Client: How does an antibody hold a surface where nonpolar side chains and exposed backbone lie between charges of both signs? My target is UPF0235 protein glr3835 from Gloeobacter violaceus.

Target: MRSPLPPMPDPEAFPPGAVSVDAGGITLTVWAQPRASCSEVVGWQQNAFKVRLAAPPVEGKANAECVALIAAFFGVPRRQVSLVQGQQGRHKKIRIEAPADLLLVALQKLS

Starting antibody Fv: VH: QVQLVQSGAEVKKPGASVKVSCKAFGYSLSRYAMHWVRQAPGQGLEWVGWINNLIGYANYAQKFQGRVTMTRDTSISTAYMELSRLRSDDTAVYYCARGSNYGQAFDIWGQGTMVTVSS VL: DIQMTQSPSSVSASVGDRVTIACRASESISDDLNWYQQRPGKAPQLLIYAADTLHSGVPSRFSGSGSGTDFTLTINSLQPEDFATYYCQQYDTFPITFGGGTKLEIK

Computed backbone of the complex, before any changes:
Amino acid sequence: MRSPLPPMPDPEAFPPGAVSVDAGGITLTVWAQPRASCSEVVGWQQNAFKVRLAAPPVEGKANAECVALIAAFFGVPRRQVSLVQGQQGRHKKIRIEAPADLLLVALQKLS
Amino acid sequence: QVQLVQSGAEVKKPGASVKVSCKAFGYSLSRYAMHWVRQAPGQGLEWVGWINNLIGYANYAQKFQGRVTMTRDTSISTAYMELSRLRSDDTAVYYCARGSNYGQAFDIWGQGTMVTVSS
Amino acid sequence: DIQMTQSPSSVSASVGDRVTIACRASESISDDLNWYQQRPGKAPQLLIYAADTLHSGVPSRFSGSGSGTDFTLTINSLQPEDFATYYCQQYDTFPITFGGGTKLEIK
């Protein structure tokens, strides 16, 4: 049994286009900054969910690190997180397959 | 210097509860998940569960569900694991471990807390 | 639950030897595997994450390889401080599970 959670936030409380919710989870638009000193979630900045990645901006490496970081942040198994758009850019759409209420509460705490 | 320092050894009787603390130094507790792992004498490692220290949400391995509670107090940089209705096969060293942002690896471990359950 | 099977359960070797430790997952876990070293009386320490990436500060004599279900930890030139127990750990699927461990004894 999971620990109790705060009330689920309204998806529209987040920047436009940043979060979309469906029956299986959420899709999050992430702004990835490569070549950082360490990989970390920064949180909401300038209407985007920002992360820093230690990996260089070589395709594949930065994408894999971004997916792993998001999985670690939400505490979900790695296989439940995937890159669905933005393979070549800094703005990436990340799919997280988990109960949306858990994911949205975590996102709200960073804002 | 990043480190995790756990509370001291405990001797308990069956049916009692134990609460182990894990204080974080050198980093922000709320930025990383905390995992708890135990090791019975002479045996391997067993995952107990984890807590998201930012929001306080925890998830437990099925065998501990209903007996374990993981919490944290970010104002004093401390995570806790409480295990109730202790039995002799709960005798183990209990570790807290920081969940890395790299591949969900446990990159920092506490020194361990021996919990002995005996009649 | 994903069962992790390590082999051998123990091995004796001399300083300077090359030692190989195997870890097999009961189903594919992609590259979602970590390796830990545990010296007697101490907490485990991270050696390798994501199957083949050395953790900061780990000597280059350690290496990891594999993908899917079969993974290997290799120590190329065994040193006295390497006698310890080694564990693999998957993070592809919850619950997090560990291999049973491989005890490395130095002759």

Consultant: It has to cover the nonpolar parts while offering partners to the polar groups it shields from water. The structures and effects discussed here are computed predictions about the interface, not measurements. HC and LC mark the binder's heavy and light chains, each numbered sequentially; residues without a chain label are the target's.

Client: In the first trial, what happens to affinity with HC Y57R?

Consultant: Predicted affinity falls sharply. HC Tyr57, in CDR-H2, rests against Arg2 and Leu102, and with arginine there the complex has no reliable placement. Losing that packing may be the cause in this setting. The starting sequence remains the working design.

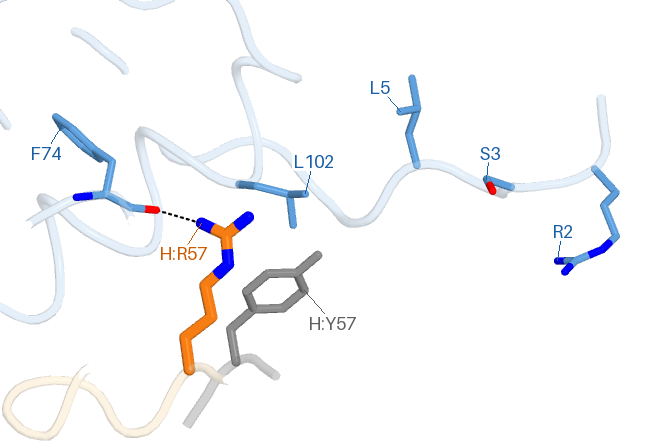
HC Y57R near Arg2, Phe74 and Leu102, with the old side chain gray, the new one orange and target residues blue. Throughout, dashed lines are the polar contacts of just the one model drawn; the description keeps to bonds found in a majority of the models.

Client: Would LC F94M strengthen the binder's grip?

Consultant: No, the predicted grip is far weaker, and the change is dropped. LC Phe94, in CDR-L3, lies against Gly75, Val76 and Pro77. Methionine yields no dependable model, suggesting that this loop suits a flat ring better than a flexible chain.

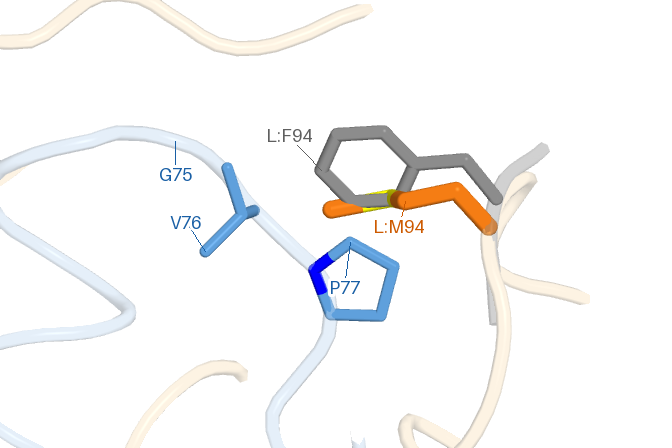
LC F94M beside Gly75, Val76 and Pro77.

Client: Is HC N52V likely to harm binding?

Consultant: No, it is predicted to help slightly, and it enters the working design. HC Asn52, in CDR-H2, hydrogen-bonds to the Phe73 backbone, whereas valine only grazes Phe73, Phe74 and Gly75. A nonpolar group may suit these neighbours, though such faint contacts explain little.

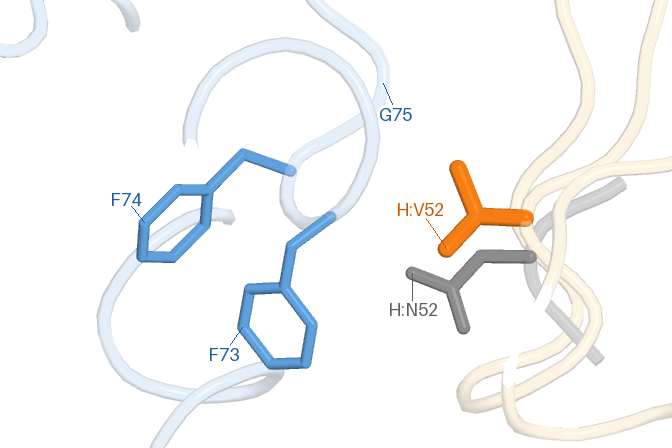
HC N52V beside Phe73, Phe74 and Gly75.

Client: How does affinity respond to HC G103F + LC D32N?

Consultant: It drops steeply in the prediction, so neither stays. HC Gly103, in CDR-H3, brushes Ala68, and LC Asp32, in CDR-L1, sits against Arg78. The variant has no trustworthy bound structure. Crowding by the ring or loss of charge beside Arg78 could be responsible.

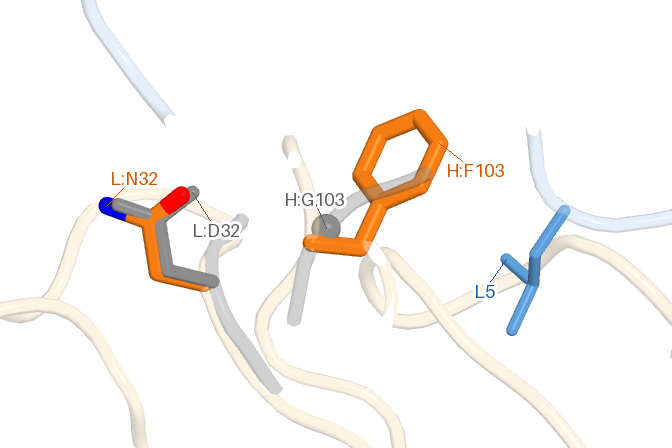
HC G103F + LC D32N, with the old binder laid onto the new pose and Leu5 drawn.

Client: Would LC D92S + LC F94Y tighten the hold?

Consultant: Yes, predicted binding strengthens, and both are carried forward. In CDR-L3, LC Ser92 replaces aspartate's salt bridge to Arg79 with a hydrogen bond, keeping the backbone-to-backbone bond. LC Tyr94 still covers Val76 and Pro77 and adds a hydrogen bond to the Gly75 backbone. HC Tyr57 also gains one to Arg2. This trial cannot divide the credit.

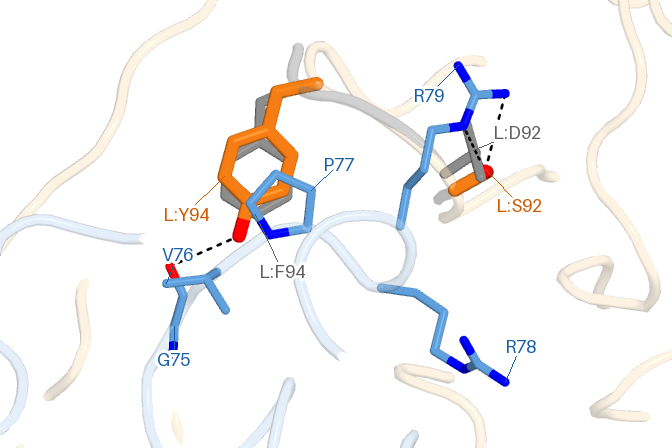
LC D92S + LC F94Y along the stretch from Gly75 to Arg79.

Client: Is HC V52N + HC N101Y likely to be harmful?

Consultant: Yes, binding is predicted to suffer, and the pair is discarded. In CDR-H3, tyrosine extends HC Asn101's contact with Leu69 to Ala72 and Phe73, while HC Asn52, like valine, hardly reaches the target. Contacts shift elsewhere, and the losses include HC Leu54 against Phe73 and LC Asp32's salt bridge to Arg78. The larger ring may displace its neighbours.

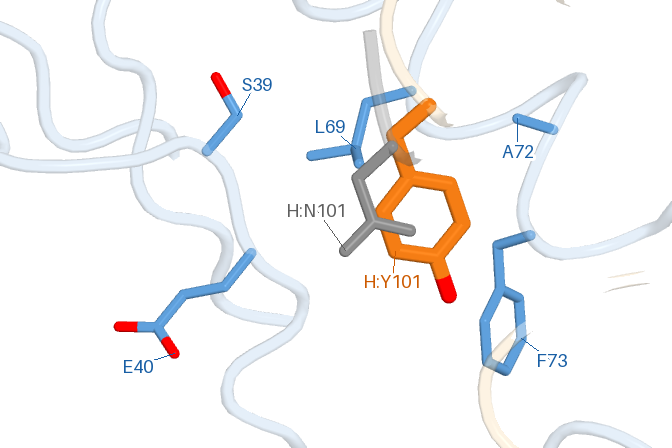
HC N101Y among Ser39, Leu69, Ala72 and Phe73.

Client: What does HC Q104A do to affinity?

Consultant: Computed affinity plunges, so glutamine stays. HC Gln104, in CDR-H3, leans on Ala72 and hydrogen-bonds to the Val76 backbone. Alanine lacks both the reach and the amide, which may be why no convincing complex emerges.

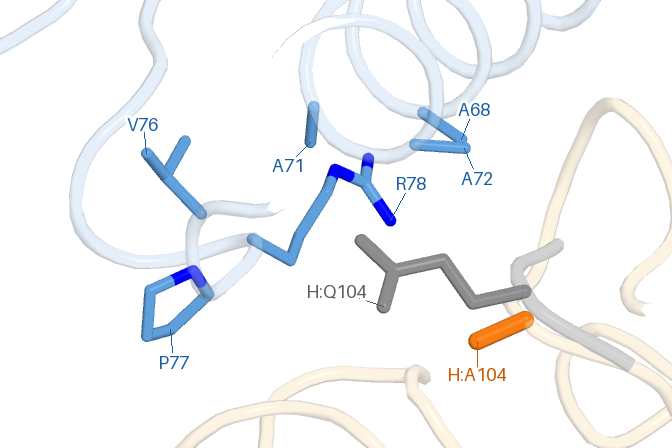
HC Q104A near Ala68, Ala71, Ala72 and Val76.

Client: Would LC D32Y improve the grip?

Consultant: No, the modelled grip weakens greatly, and the change is rejected. LC Asp32 lies against Arg78 and forms a salt bridge with it; tyrosine leaves the binder's placement uncertain. A bulky neutral ring is probably a poor substitute for that compact negative charge.

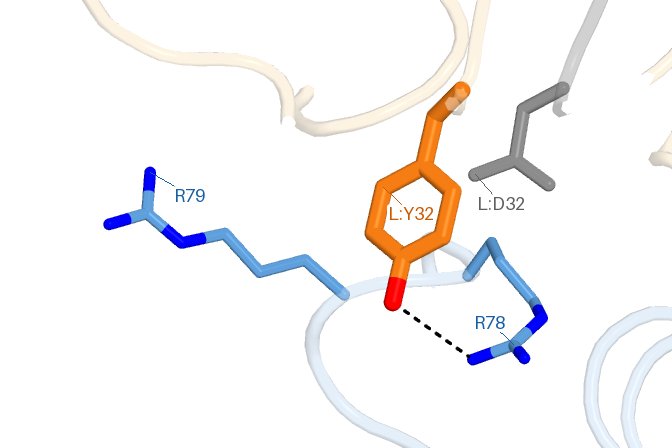
LC D32Y beside Arg78 and Arg79.

Client: Is HC Y57R + HC Y102R likely to hurt?

Consultant: No, a slight benefit is predicted, and both join the working design. HC Tyr102, in CDR-H3, has no stable contact, whereas arginine reaches Ser39 and Ala54 and forms a salt bridge with Glu65. HC Arg57 gives up tyrosine's contacts with Arg2 and Leu5, keeps Leu102 and hydrogen-bonds to the Phe74 backbone. Given the first trial, its effect seems to depend on the surrounding sequence.

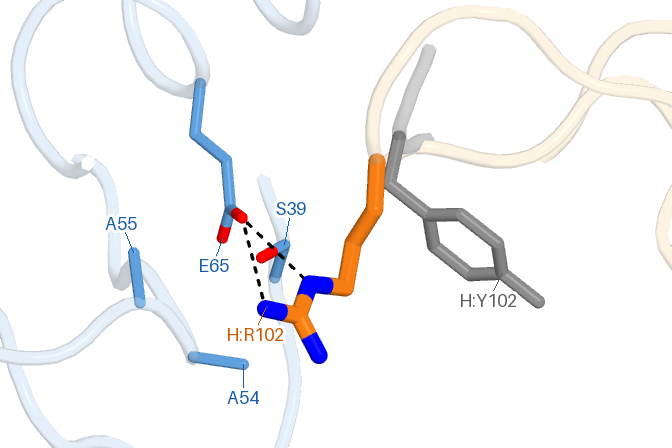
HC Y102R near Ser39, Ala54 and Glu65.

Client: What happens to affinity with HC R102Y alone?

Consultant: Predicted affinity falls, so arginine stays. Tyrosine touches the same Ser39, Ala54 and Glu65, and even hydrogen-bonds to the Ser39 backbone, but the salt bridge disappears. This points to the value of positive charge opposite Glu65.

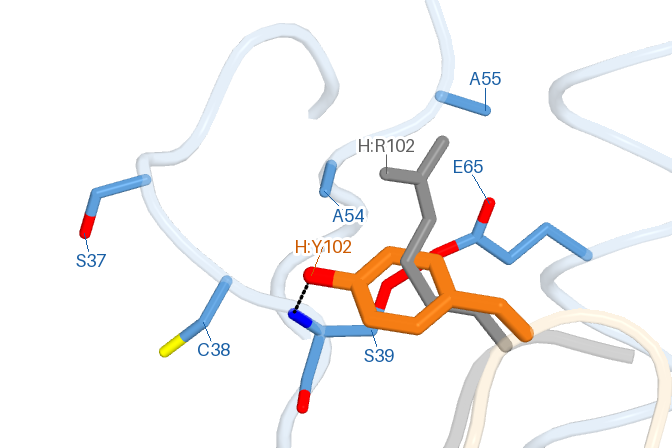
HC R102Y near Ser39, Ala54 and Glu65.

Client: Would HC R31L + LC Y94F strengthen binding?

Consultant: No, modelled binding stays roughly where it is, and the pair is not adopted. In CDR-H1, leucine loses HC Arg31's salt bridge to Glu40 and finds no lasting partner. Either ring at LC 94 covers Val76 and Pro77, while HC Arg57 and HC Arg102 gain hydrogen bonds to target backbone. Gains and losses may cancel.

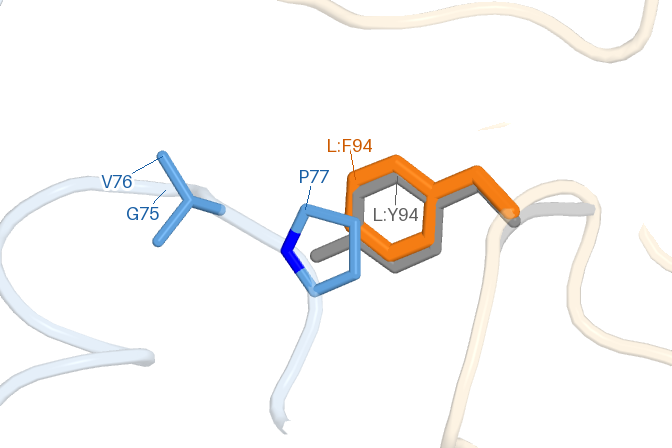
LC Y94F beside Gly75, Val76 and Pro77.

Client: Is HC Q104N likely to damage binding?

Consultant: Yes, severe harm is predicted, and glutamine is retained. At this stage HC Gln104 hydrogen-bonds to the Ala68 backbone. Asparagine has the same amide on a chain one carbon shorter and gives no reliable complex, so reach appears to matter.

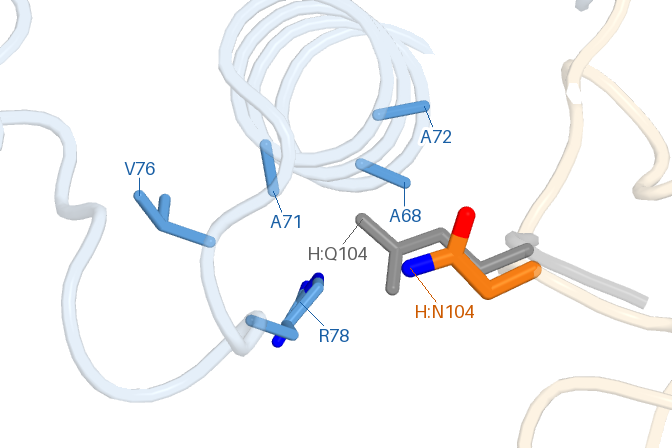
HC Q104N near Ala68, Ala71, Ala72 and Val76.

Client: Where does affinity go with HC G56D?

Consultant: It rises slightly in the prediction, and the working design takes the change. Neither residue at this CDR-H2 position holds a target contact. However, HC Trp50 now meets Ala72 and the HC Ile55 backbone hydrogen-bonds to Lys109, so the effect may be indirect, through loop shape.

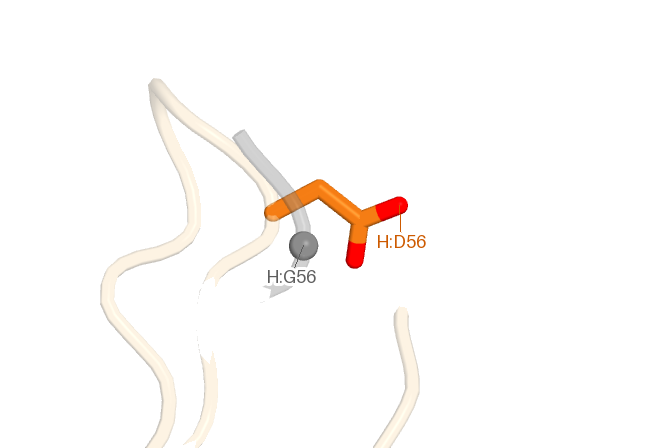
HC G56D, with no target residue close enough to be drawn.

Client: Would LC S92D firm up the grip?

Consultant: No, the expected grip is about the same, and serine stays. Aspartate keeps the backbone bond to Arg79 and restores the salt bridge, but LC Thr93 loses touch with Arg79, LC Tyr94 with Val76, and HC Ile55 loses its bond to Lys109. The charge seems to bring no net gain.

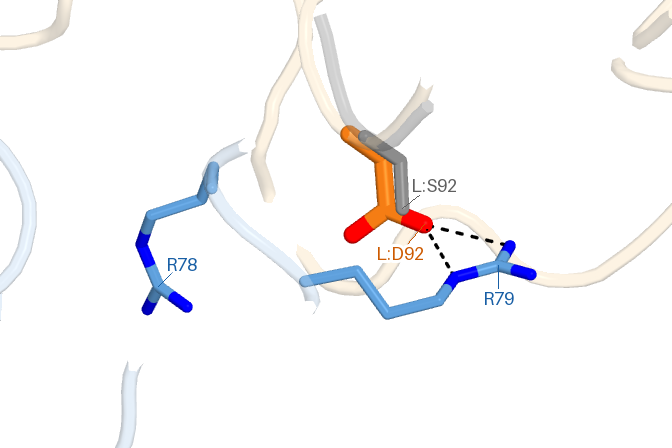
LC S92D beside Arg78 and Arg79.

Client: Is LC S92H likely to be harmful?

Consultant: Yes, weaker binding is predicted, so it is set aside. Histidine keeps the backbone bond but rests against Arg79 without serine's side-chain hydrogen bond. CDR-H2 gains some packing yet loses hydrogen bonds to Lys109 and Gly75. A small polar partner may fit Arg79 better.

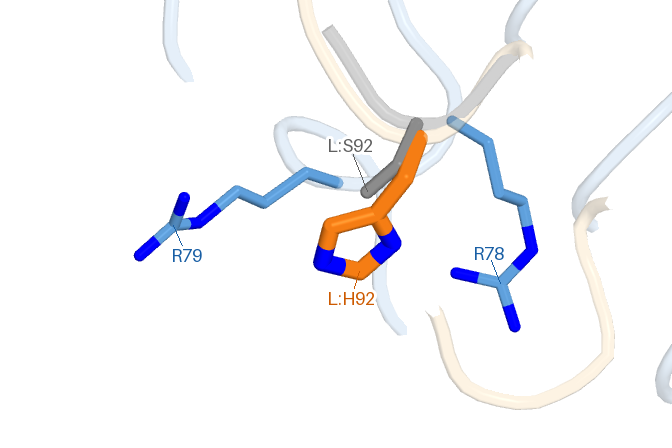
LC S92H beside Arg78 and Arg79.

Client: What happens to affinity when HC R57K is introduced?

Consultant: Computed affinity holds steady, and the working design keeps arginine. Lysine preserves the hydrogen bond to the Phe74 backbone but loses Leu102, while HC Val52 settles against Phe73. Either long, positive donor seems adequate here.

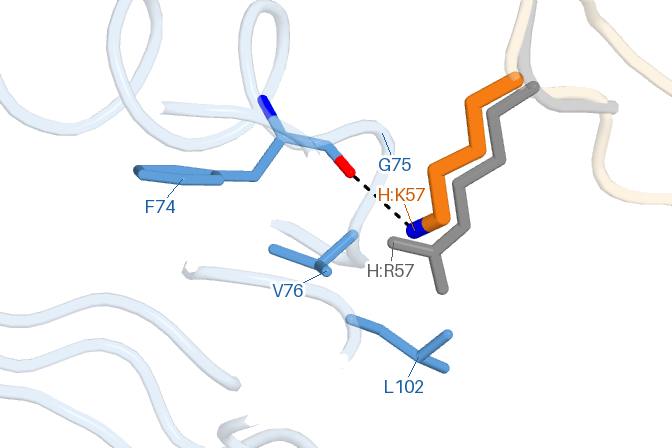
HC R57K near Phe74, Gly75 and Leu102.

Client: Would HC N101T + HC R102F strengthen the hold?

Consultant: No, the predicted hold is much weaker, and neither is kept. Threonine stays against Ser39 and Leu69 but trades asparagine's hydrogen bond to the Ser39 backbone for a backbone bond with Leu69. Phenylalanine touches Glu65 without pairing with its charge, and HC Arg31's bridge to Glu40 also goes. Leaving both acids unpaired plausibly contributes.

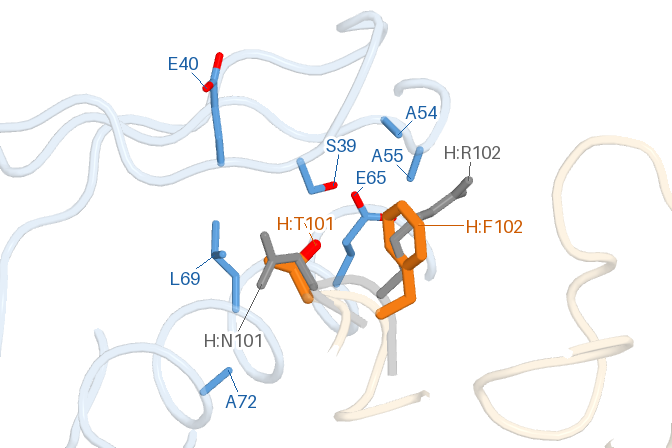
HC N101T + HC R102F among Ser39, Glu40, Glu65 and Leu69.

Client: Is HC N101T + LC S92D likely to hurt binding?

Consultant: Yes, a large loss is predicted, and the pair is dropped. Local contacts hardly explain it: threonine keeps the Ser39 bond and Leu69 contact, and aspartate bridges to Arg79. Elsewhere, HC Arg31 loses Glu40, HC Trp50 loses Ala72, and HC Ile55 loses its Lys109 bond. Since LC S92D alone is neutral, suspicion falls on threonine or the combination.

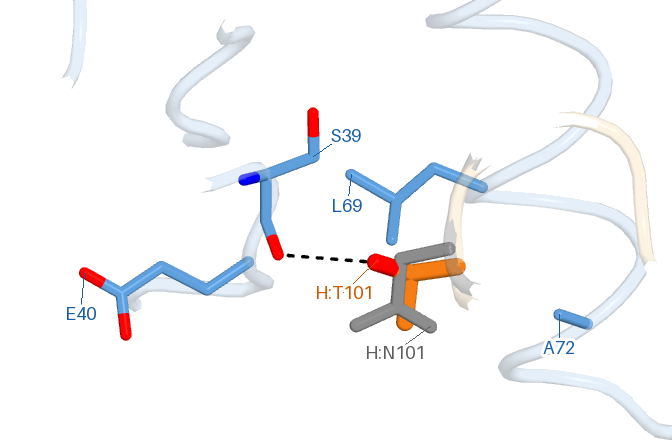
HC N101T near Ser39, Glu40, Leu69 and Ala72.

Client: What does LC Y94F do to affinity by itself?

Consultant: Predicted affinity rises, and the change is kept. Tyrosine's hydrogen bond to the Gly75 backbone gives way to packing against that residue, with Val76 and Pro77 still covered. The hydroxyl's bond may not repay the cost of taking it out of water.

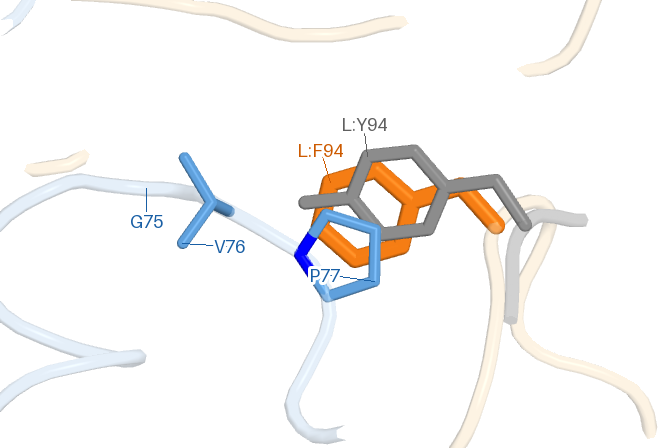
LC Y94F against Gly75, Val76 and Pro77.

Client: Which design is best overall?

Consultant: The present working design: VH: QVQLVQSGAEVKKPGASVKVSCKAFGYSLSRYAMHWVRQAPGQGLEWVGWIVNLIDRANYAQKFQGRVTMTRDTSISTAYMELSRLRSDDTAVYYCARGSNRGQAFDIWGQGTMVTVSS VL: DIQMTQSPSSVSASVGDRVTIACRASESISDDLNWYQQRPGKAPQLLIYAADTLHSGVPSRFSGSGSGTDFTLTINSLQPEDFATYYCQQYSTFPITFGGGTKLEIK

It carries HC N52V + HC G56D + HC Y57R + HC Y102R + LC D92S, with LC Phe94 restored. Its predicted binding is far better than the start's, with moderate confidence in the interface.

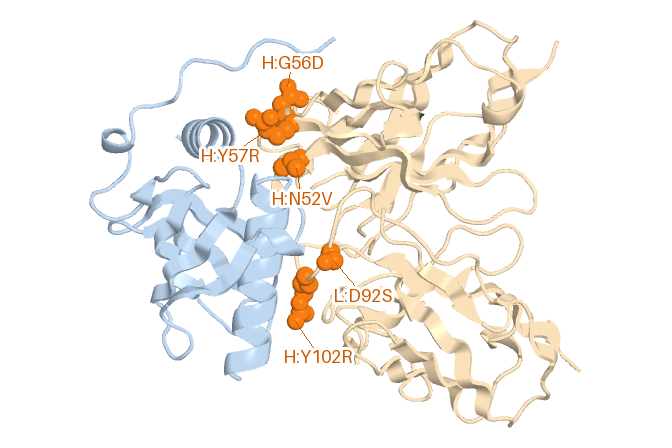
The whole final complex, with the target pale blue, the binder pale orange and side chains that differ from the start as orange spheres.

Client: So what does this target want from a binder?

Consultant: The predictions favor opposite charges around a nonpolar middle. HC Arg102 pairs with Glu65 and LC Asp32 with Arg78. HC Arg31 pairs with Glu40, though it appears more dispensable. LC Glu27 meets Arg79 and LC Asp52 meets Lys61, but no trial probes them.

For packing, they favor an aromatic ring at LC 94 over Gly75 to Pro77, preferably phenylalanine in the final setting. HC Trp50, HC Leu54 and HC Ile55, also unvaried, cover the patch around Ala72 and Phe73, with small gains from nearby HC Val52 and HC Asp56.

For polar contacts, they favor HC Asn101 by Ser39, serine or aspartate at LC 92 by Arg79, and, in the later designs, arginine or lysine at HC 57. They also favor keeping HC Gln104, although neither it nor HC Arg57 shows a steady contact in the final model.

They argue against shortening HC Gln104, removing the charge at LC 32 or HC 102, and placing methionine at LC 94 or histidine at LC 92. Replacing HC Asn101 also looks risky, though that evidence comes only from paired changes.